Substitutions in a nanobody designed against the resolvase RusA

The target is the Holliday junction resolvase RusA from Allisonella, modelled with this sequence: MKLIYEGKLPSLNELVDKGRTNRYVGARFKKRLTNKLAWIFKAQAKGKRYQEHVNIAIHCYEGSYRRDDDNVLSGACKVILDSLQVAGIIKNDSPRYVHLKPERFQSEDKSYYTVVEIEEADE

The starting nanobody, numbered sequentially rather than by an antibody scheme, is: QVQLVESGGGLVQPGGSLRLSCAASGFNISDYYLTWVRQAPGKGPEWIADIVESQVFNRDDSTKGRFTISRDNAKNTLYLQMTSLKPEDTALYYCTAVEPSAPPGPGTLRYRGPGTQVTVSS

Backbone model:
């Protein structure tokens, strides 16, 4: 199954910086983002759910070279895995059941988007 | 205090068009995730389309290309433009609104209007 978010996800540093402004601001920001992505992914999934082992590829397309790969990928993985669980698309994100393959790409049109590909896998 | 009120339903011939409205009061629709749903007699609810912030998601393949969800934030109103109507589109149509801090799924508080009846018949 292929899911797409069109937009710039926060990096790990940006998630941390929101928490420094005010803890309530940081918590509300993360909760709203997670629930927004959960809503978007659930609408695209059209009722498909995975209850067994899955491979999840997270392909982050960056519109510039300004952000480091590890911060981009860590931030995206954190939000996307939580969003997939909130949406009910995956049961949990335990390494026993989820094999995660994050990768950064440079977009051709300077846009920011993320492609999430989910497939059933053998243990 | 929070209300959604649908209007614009009625009897229409096959191939006809209707525009449904969902007027909101007690909150700003720009701050909420918005959905059109329909329910025909003897069937479960069918999710037609959503607006999540500025993005539209068409959930129902049978209405894709014929039905268009939109909103007017200044009038605090959600719309469903329906074209090429078929007898199978006969249903009660209603809108829902969800606060962005709420997760999707069962048990999530959804504000819902009473609905407007659309009947497509010769």
């Amino acid at each position: 199954m292929k899911l797409i978010y069109e937009g710039k996800l926060p990096s790990l540093n940006e998630l941390v910086d929101k928490g420094r402004t005010n803890r309530y601001v940081g918590a509300r920001f993360k909760k709203r983002l997670t629930n927004k992505l959960a809503w978007i992914f659930k609408a695209q999934a059209k009722g498909k759910r995975y209850q067994e082992h899955v491979n999840i590829a997270i392909h982050c397309y960056e519109g510039s070279y300004r952000r480091d790969d590890d911060n981009v990928l860590s931030g995206a993985c954190k939000v996307i895995l939580d969003s997939l669980q909130v949406a009910g698309i995956i049961k949990n994100d335990s390494p026993r059941y989820v094999h995660l393959k994050p990768e950064r790409f440079q977009s051709e049109d300077k846009s920011y988007y993320t492609v999430v590909e989910i497939e059933e896998a053998d243990e | 205090q929070v209300q959604l009120v649908e209007s614009g339903g009625g009897l229409v011939q096959p191939g006809g068009s209707l525009r449904l409205s969902c007027a909101a009061s007690g909150f700003n629709i720009s701050d909420y995730y918005l959905t059109w749903v329909r329910q025909a007699p003897g069937k479960g609810p069918e999710w037609i389309a959503d607006i999540v912030e500025s993005q539209v998601f068409n959930r129902d393949d049978s209405t894709k290309g014929r039905f268009t969800i939109s909103r007017d934030n200044a009038k605090n109103t959600l719309y469903l433009q329906m074209t090429s109507l078929k007898p199978e589109d006969t249903a009660l149509y209603y809108c829902t609104a969800v606060e962005p801090s709420a997760p999707p799924g069962p048990g999530t508080l959804r504000y819902r209007g009473p609905g407007t009846q659309v009947t497509v018949s010769s």

All structures and outcomes here are computed predictions, and none comes from an assay.

Binding with the paired nanobody substitutions R59N and R110E is predicted to worsen. In the starting design, R59 in CDR2 lightly brushes target W39, A43 and K46, while R110 in CDR3 rests against W39. The variant cannot be placed on the target with confidence. Neither substitution can be blamed alone, and the starting sequence remains the working design.

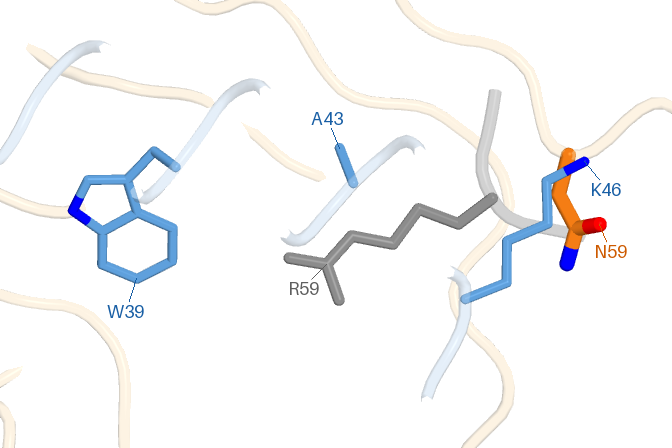
R59N is shown with the old side chain in gray, the new one in orange, and target W39, A43 and K46 in blue. The close-ups each come from a single predicted structure, whose polar contacts are dashed; the text counts only contacts that most of the models share.

The CDR2 substitution N58D is computed to destabilize binding. N58 only grazes target K46, and the aspartate variant has no reliable pose. An acid near a lysine might look attractive, so this faint contact does not explain the loss.

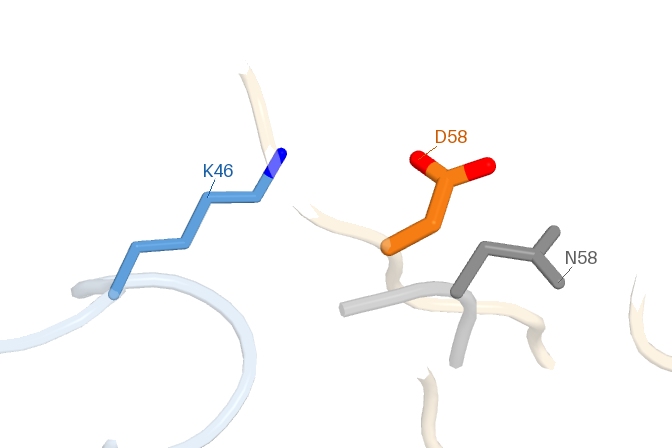
N58D is shown with target K46.

Predicted affinity following R59F decreases relative to the working design. The light contacts of R59 with target W39, A43 and K46 give way to an uncertain placement of the nanobody. Both variants lacking this arginine fare worse, which suggests that its charge or flexibility matters more than its contacts imply.

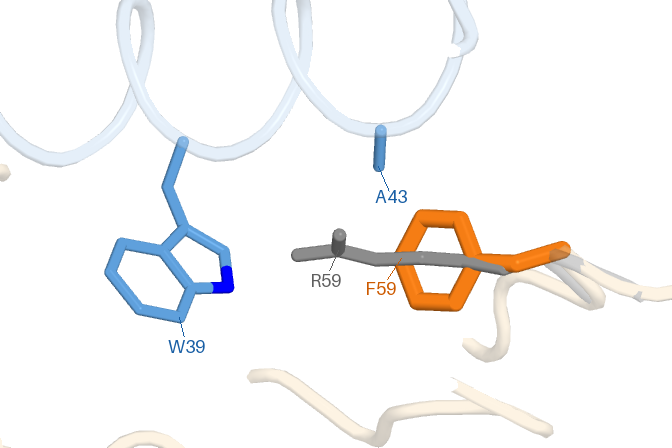
R59F is laid onto the earlier design's pose beside target W39 and A43.

Binding with V52E in CDR2 is expected to weaken. V52 sits against target I40, and no dependable pose emerges with glutamate. The likely cost is that of removing water from a carboxylate beside a hydrocarbon side chain that offers no polar partner.

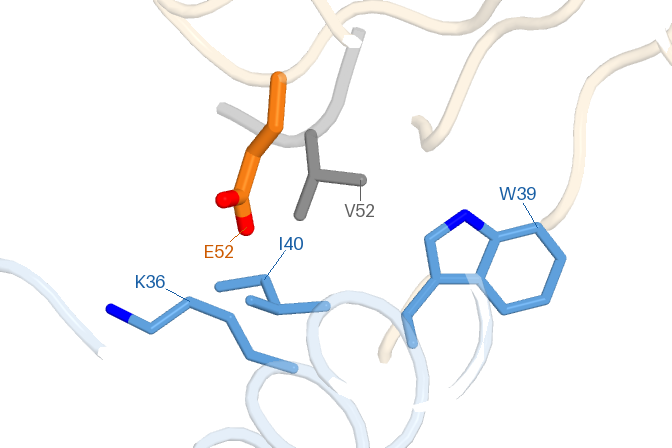
V52E is laid onto the earlier design's pose beside target K36, W39 and I40.

The F57Y variant is modelled as destabilizing for binding. F57 in CDR2 lies across I40, A43 and Q44 on a target helix, whereas the variant has no convincing bound arrangement. Tyrosine adds only a hydroxyl, so the site may lack the room or the hydrogen-bonding partner for it.

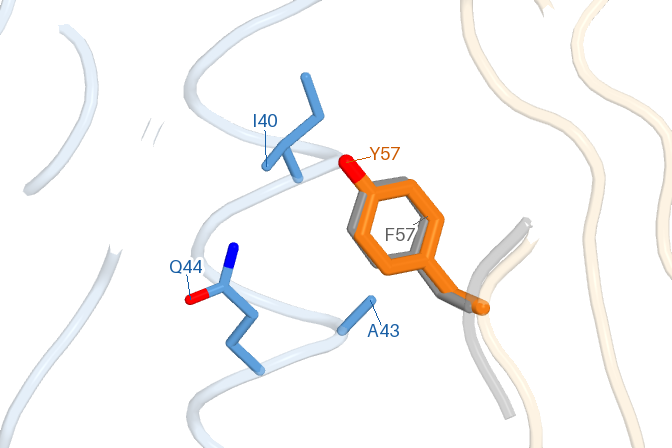
F57Y is laid onto the earlier design's pose beside target I40, A43 and Q44.

Predicted affinity following A102L in CDR3 stays about level with the working design. A102 skims target N35, while L102 forms a hydrogen bond from its backbone to target W39. That bond needs no particular side chain, and the extra bulk appears to add little. Alanine is retained.

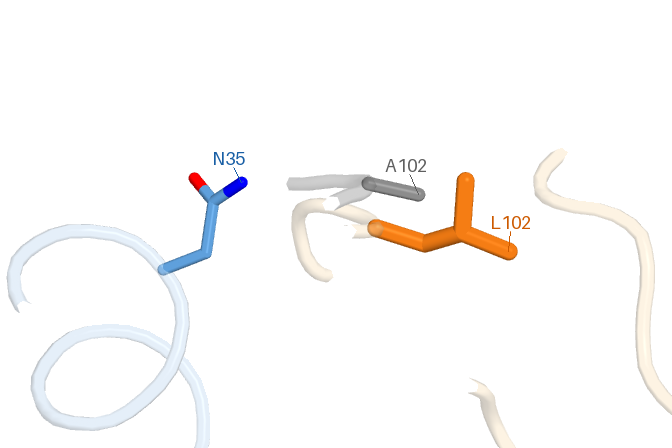
A102L is shown with target N35.

Binding with E53D in CDR2 is predicted to improve. Both acids lie against target K36 and form a salt bridge with it, but aspartate is shorter by a methylene. Nearby, nanobody Q55 gains a hydrogen bond to the backbone of target I4 and contact with target Y5, while D61 in the nanobody framework loses its salt bridge to target K46. The shorter side chain may let CDR2 settle closer to the target strand. E53D enters the working design.

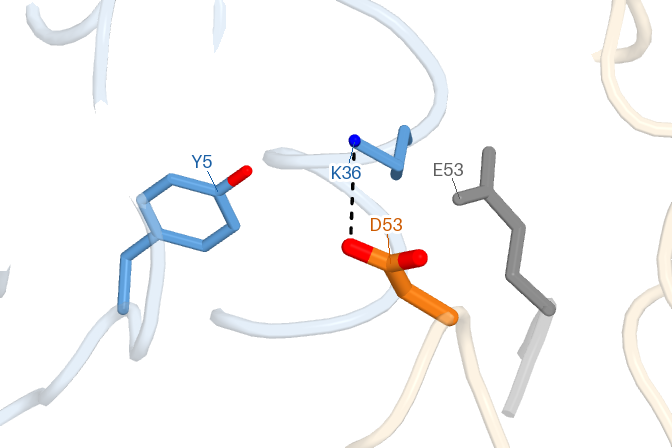
E53D is shown with target Y5 and K36.

The A102I substitution is computed to be roughly neutral for binding. In the updated working design, A102 already makes the backbone hydrogen bond to target W39, and isoleucine preserves it. As with leucine, a larger hydrophobic group seems to find nothing useful to cover, and it is not adopted.

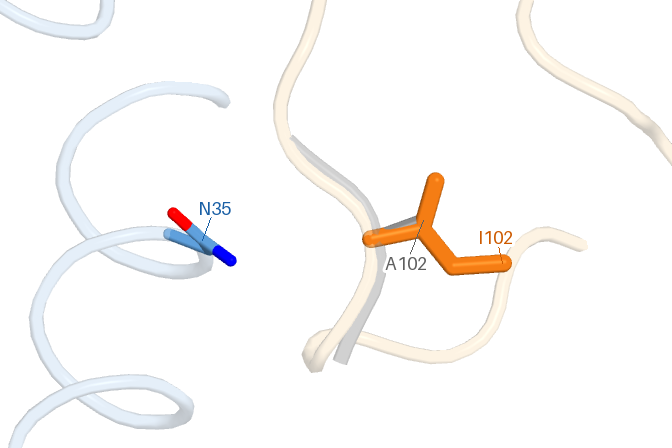
A102I is shown with target N35.

Predicted affinity following V52L increases over the working design. Valine at this stage contacts target K36 and I40, whereas leucine contacts only I40, so no new partner explains the gain. Leucine may fit more closely against I40, a reading consistent with the poor result for glutamate here. V52L is carried forward alongside E53D.

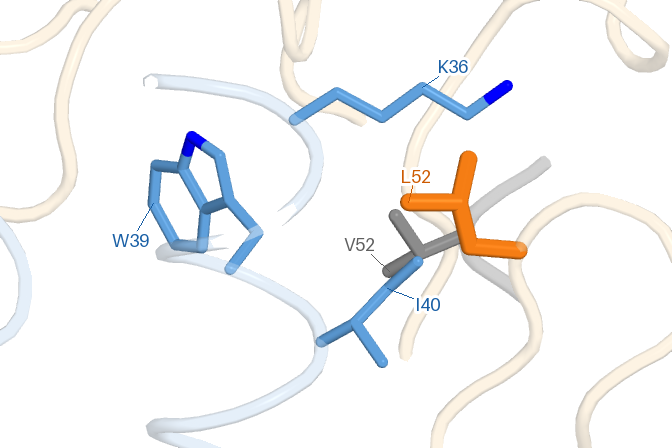
V52L is shown with target K36, W39 and I40.

Binding with T108S in CDR3 is modelled as weaker. Threonine makes only glancing contact with target W39, while serine sits more fully against it, so the contacts do not account for the decline. The branched threonine may help shape the loop, and it stays.

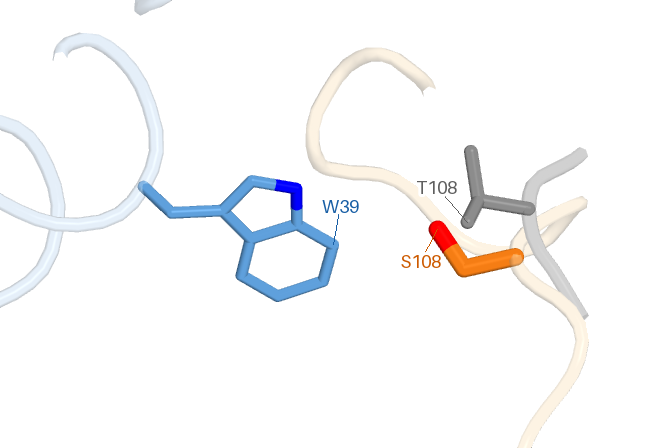
T108S is shown with target W39.

The variant combining P100G and R110V in CDR3 is predicted to be strongly destabilizing for binding. Glycine keeps the main-chain hydrogen bond between position 100 and target K36 but loses proline's packing against that residue. R110 grazes target W39, and valine finds no lasting partner. Elsewhere, nanobody P104 gains contact with target V86, and nanobody Q55 loses its bond to the backbone of target I4. A looser loop is a plausible cause, although the two substitutions cannot be separated. Neither is kept.

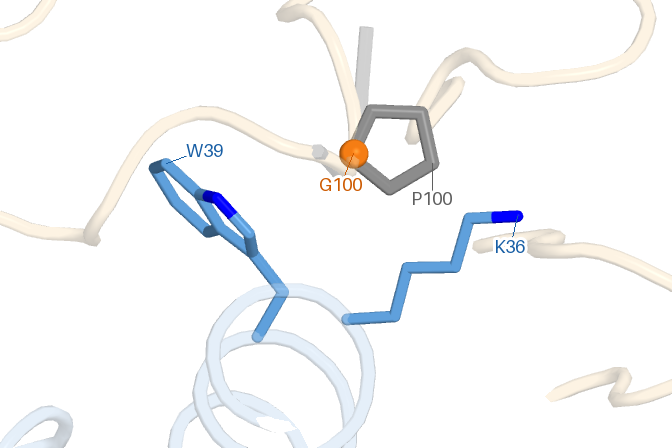
P100G is shown with target K36 and W39.

Predicted affinity following Y33P in CDR1 falls far below that of the working design. Proline still touches target W39, as tyrosine does, but the nanobody shifts. Its L52 gains contact with W39, its V98 loses that contact, and its P100 loses both packing and hydrogen bonding to target K36. Removing the aromatic ring while constraining the backbone probably disturbs the seating of CDR3.

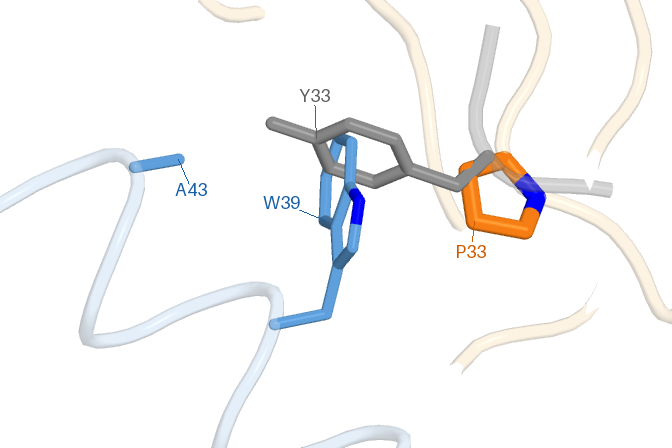
Y33P is shown with target W39 and A43.

Binding with P104L is expected to worsen sharply. P104 in CDR3 nestles against A38, W39 and K42 on the target helix, and the leucine variant cannot be positioned reliably. The compact proline ring likely both fits this surface and fixes the turn of the loop.

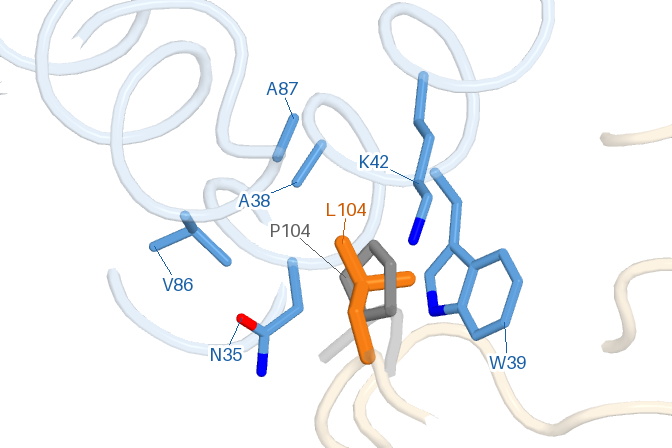
P104L is shown with target N35, A38, W39, K42, V86 and A87.

The CDR3 substitution V98F is computed to be severely destabilizing for binding. Valine presses against target W39, but phenylalanine leaves the complex without a trustworthy pose. Although aromatic rings can stack, the space beside this tryptophan is probably too small for another ring.

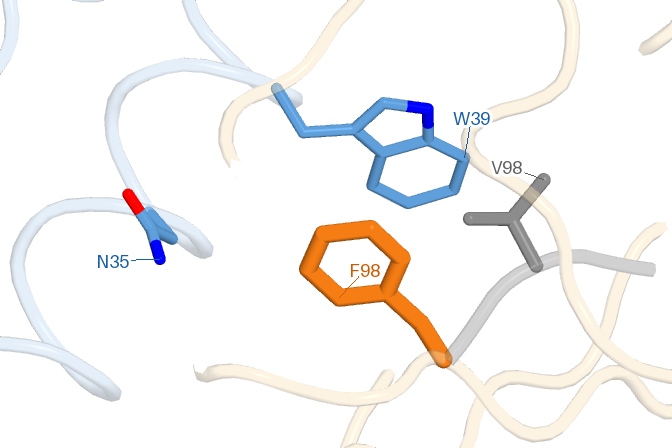
V98F is shown with target N35 and W39.

Predicted affinity following V98D drops steeply against the working design. Valine's contact with target W39 again gives way to an uncertain pose. Aspartate is close to valine in size but charged, so the two variants together suggest that this position needs to be both small and nonpolar.

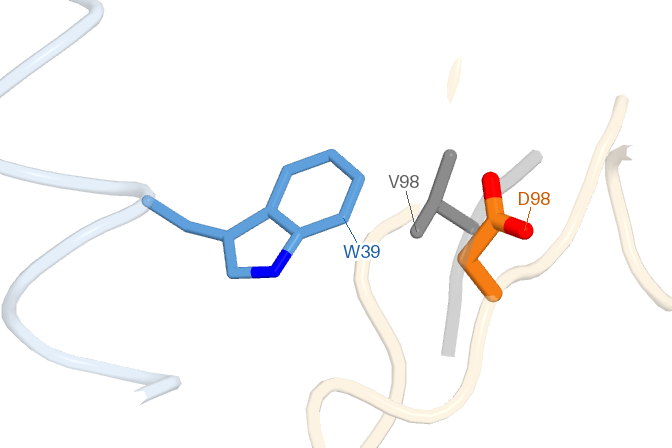
V98D is shown with target W39.

Binding with P104N and T108V together is predicted to be much weaker. In the working design, P104 meets target A38, W39 and K42, and T108 brushes W39, but the variant has no well-defined placement. Losing the proline could be enough, given the result for P104L, though the share of T108V is unknown. The working design is unchanged.

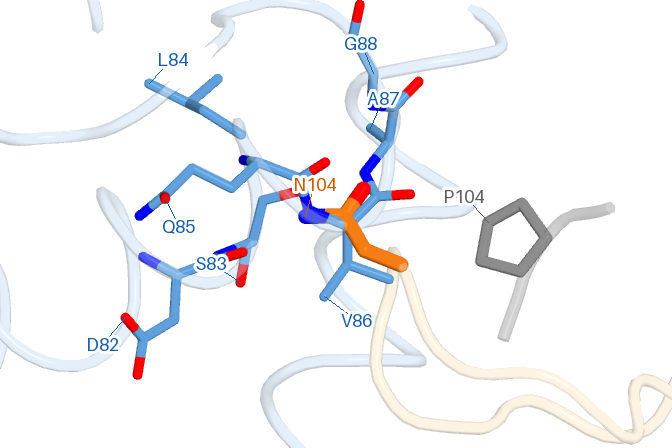
P104N is laid onto the earlier design's pose, with target residues D82 through G88 drawn.

The variant pairing E99D and A102T in CDR3 is modelled as stabilizing for binding. E99 lightly touches target R32 and W39, and aspartate keeps only the faint W39 contact. Threonine at 102 retains the backbone hydrogen bond to W39. These contacts do not explain the gain, which may reflect a subtle change in loop shape and cannot be assigned to either substitution. Both are carried forward.

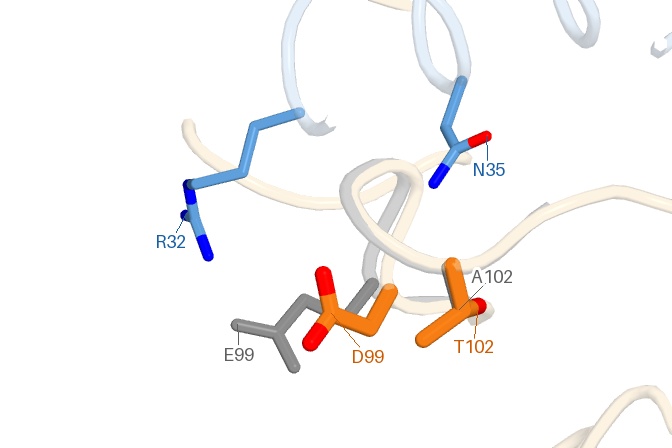
A102T and E99D are shown with target R32 and N35.

The best design overall carries V52L, E53D, E99D and A102T. Its predicted binding is far better than that of the starting nanobody, and its interface is modelled with confidence. Its sequence is: QVQLVESGGGLVQPGGSLRLSCAASGFNISDYYLTWVRQAPGKGPEWIADILDSQVFNRDDSTKGRFTISRDNAKNTLYLQMTSLKPEDTALYYCTAVDPSTPPGPGTLRYRGPGTQVTVSS

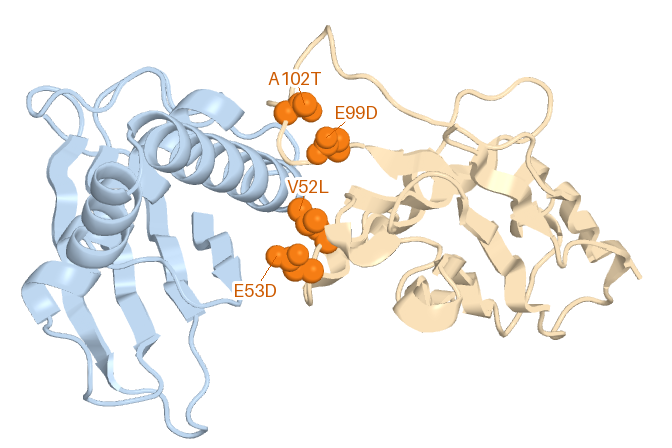
The final complex is shown with the target in pale blue, the nanobody in pale orange, and the side chains that differ from the start as orange spheres.

The predictions favor a binder that surrounds target W39 and covers the neighboring helix surface with closely fitted side chains. Nanobody Y33, V98, P104 and T108 lie against this tryptophan, and the preferred residues are an aromatic at 33, a small hydrophobe at 98, proline at 104 and threonine over serine at 108. Nanobody P100, S101 and P103 extend the interface over target K36, R32 and N35. Position 102 bonds through its backbone and tolerates several side chains, with threonine favored when paired with aspartate at 99.

In CDR2, the predictions favor leucine at 52 and phenylalanine at 57 against target I40, and a short acid at 53 for target K36. Polar S54 and Q55 of the nanobody supply hydrogen bonds to the target strand at I4 and E6. The predictions disfavor acids at 52, 58 and 98, a bulky ring at 98, a hydroxyl on the ring at 57 and proline at 33. Variants that give up the prolines at 100 or 104, or the arginines at 59 or 110, are also predicted to bind less well, although the evidence for 100 and 110 comes only from paired substitutions.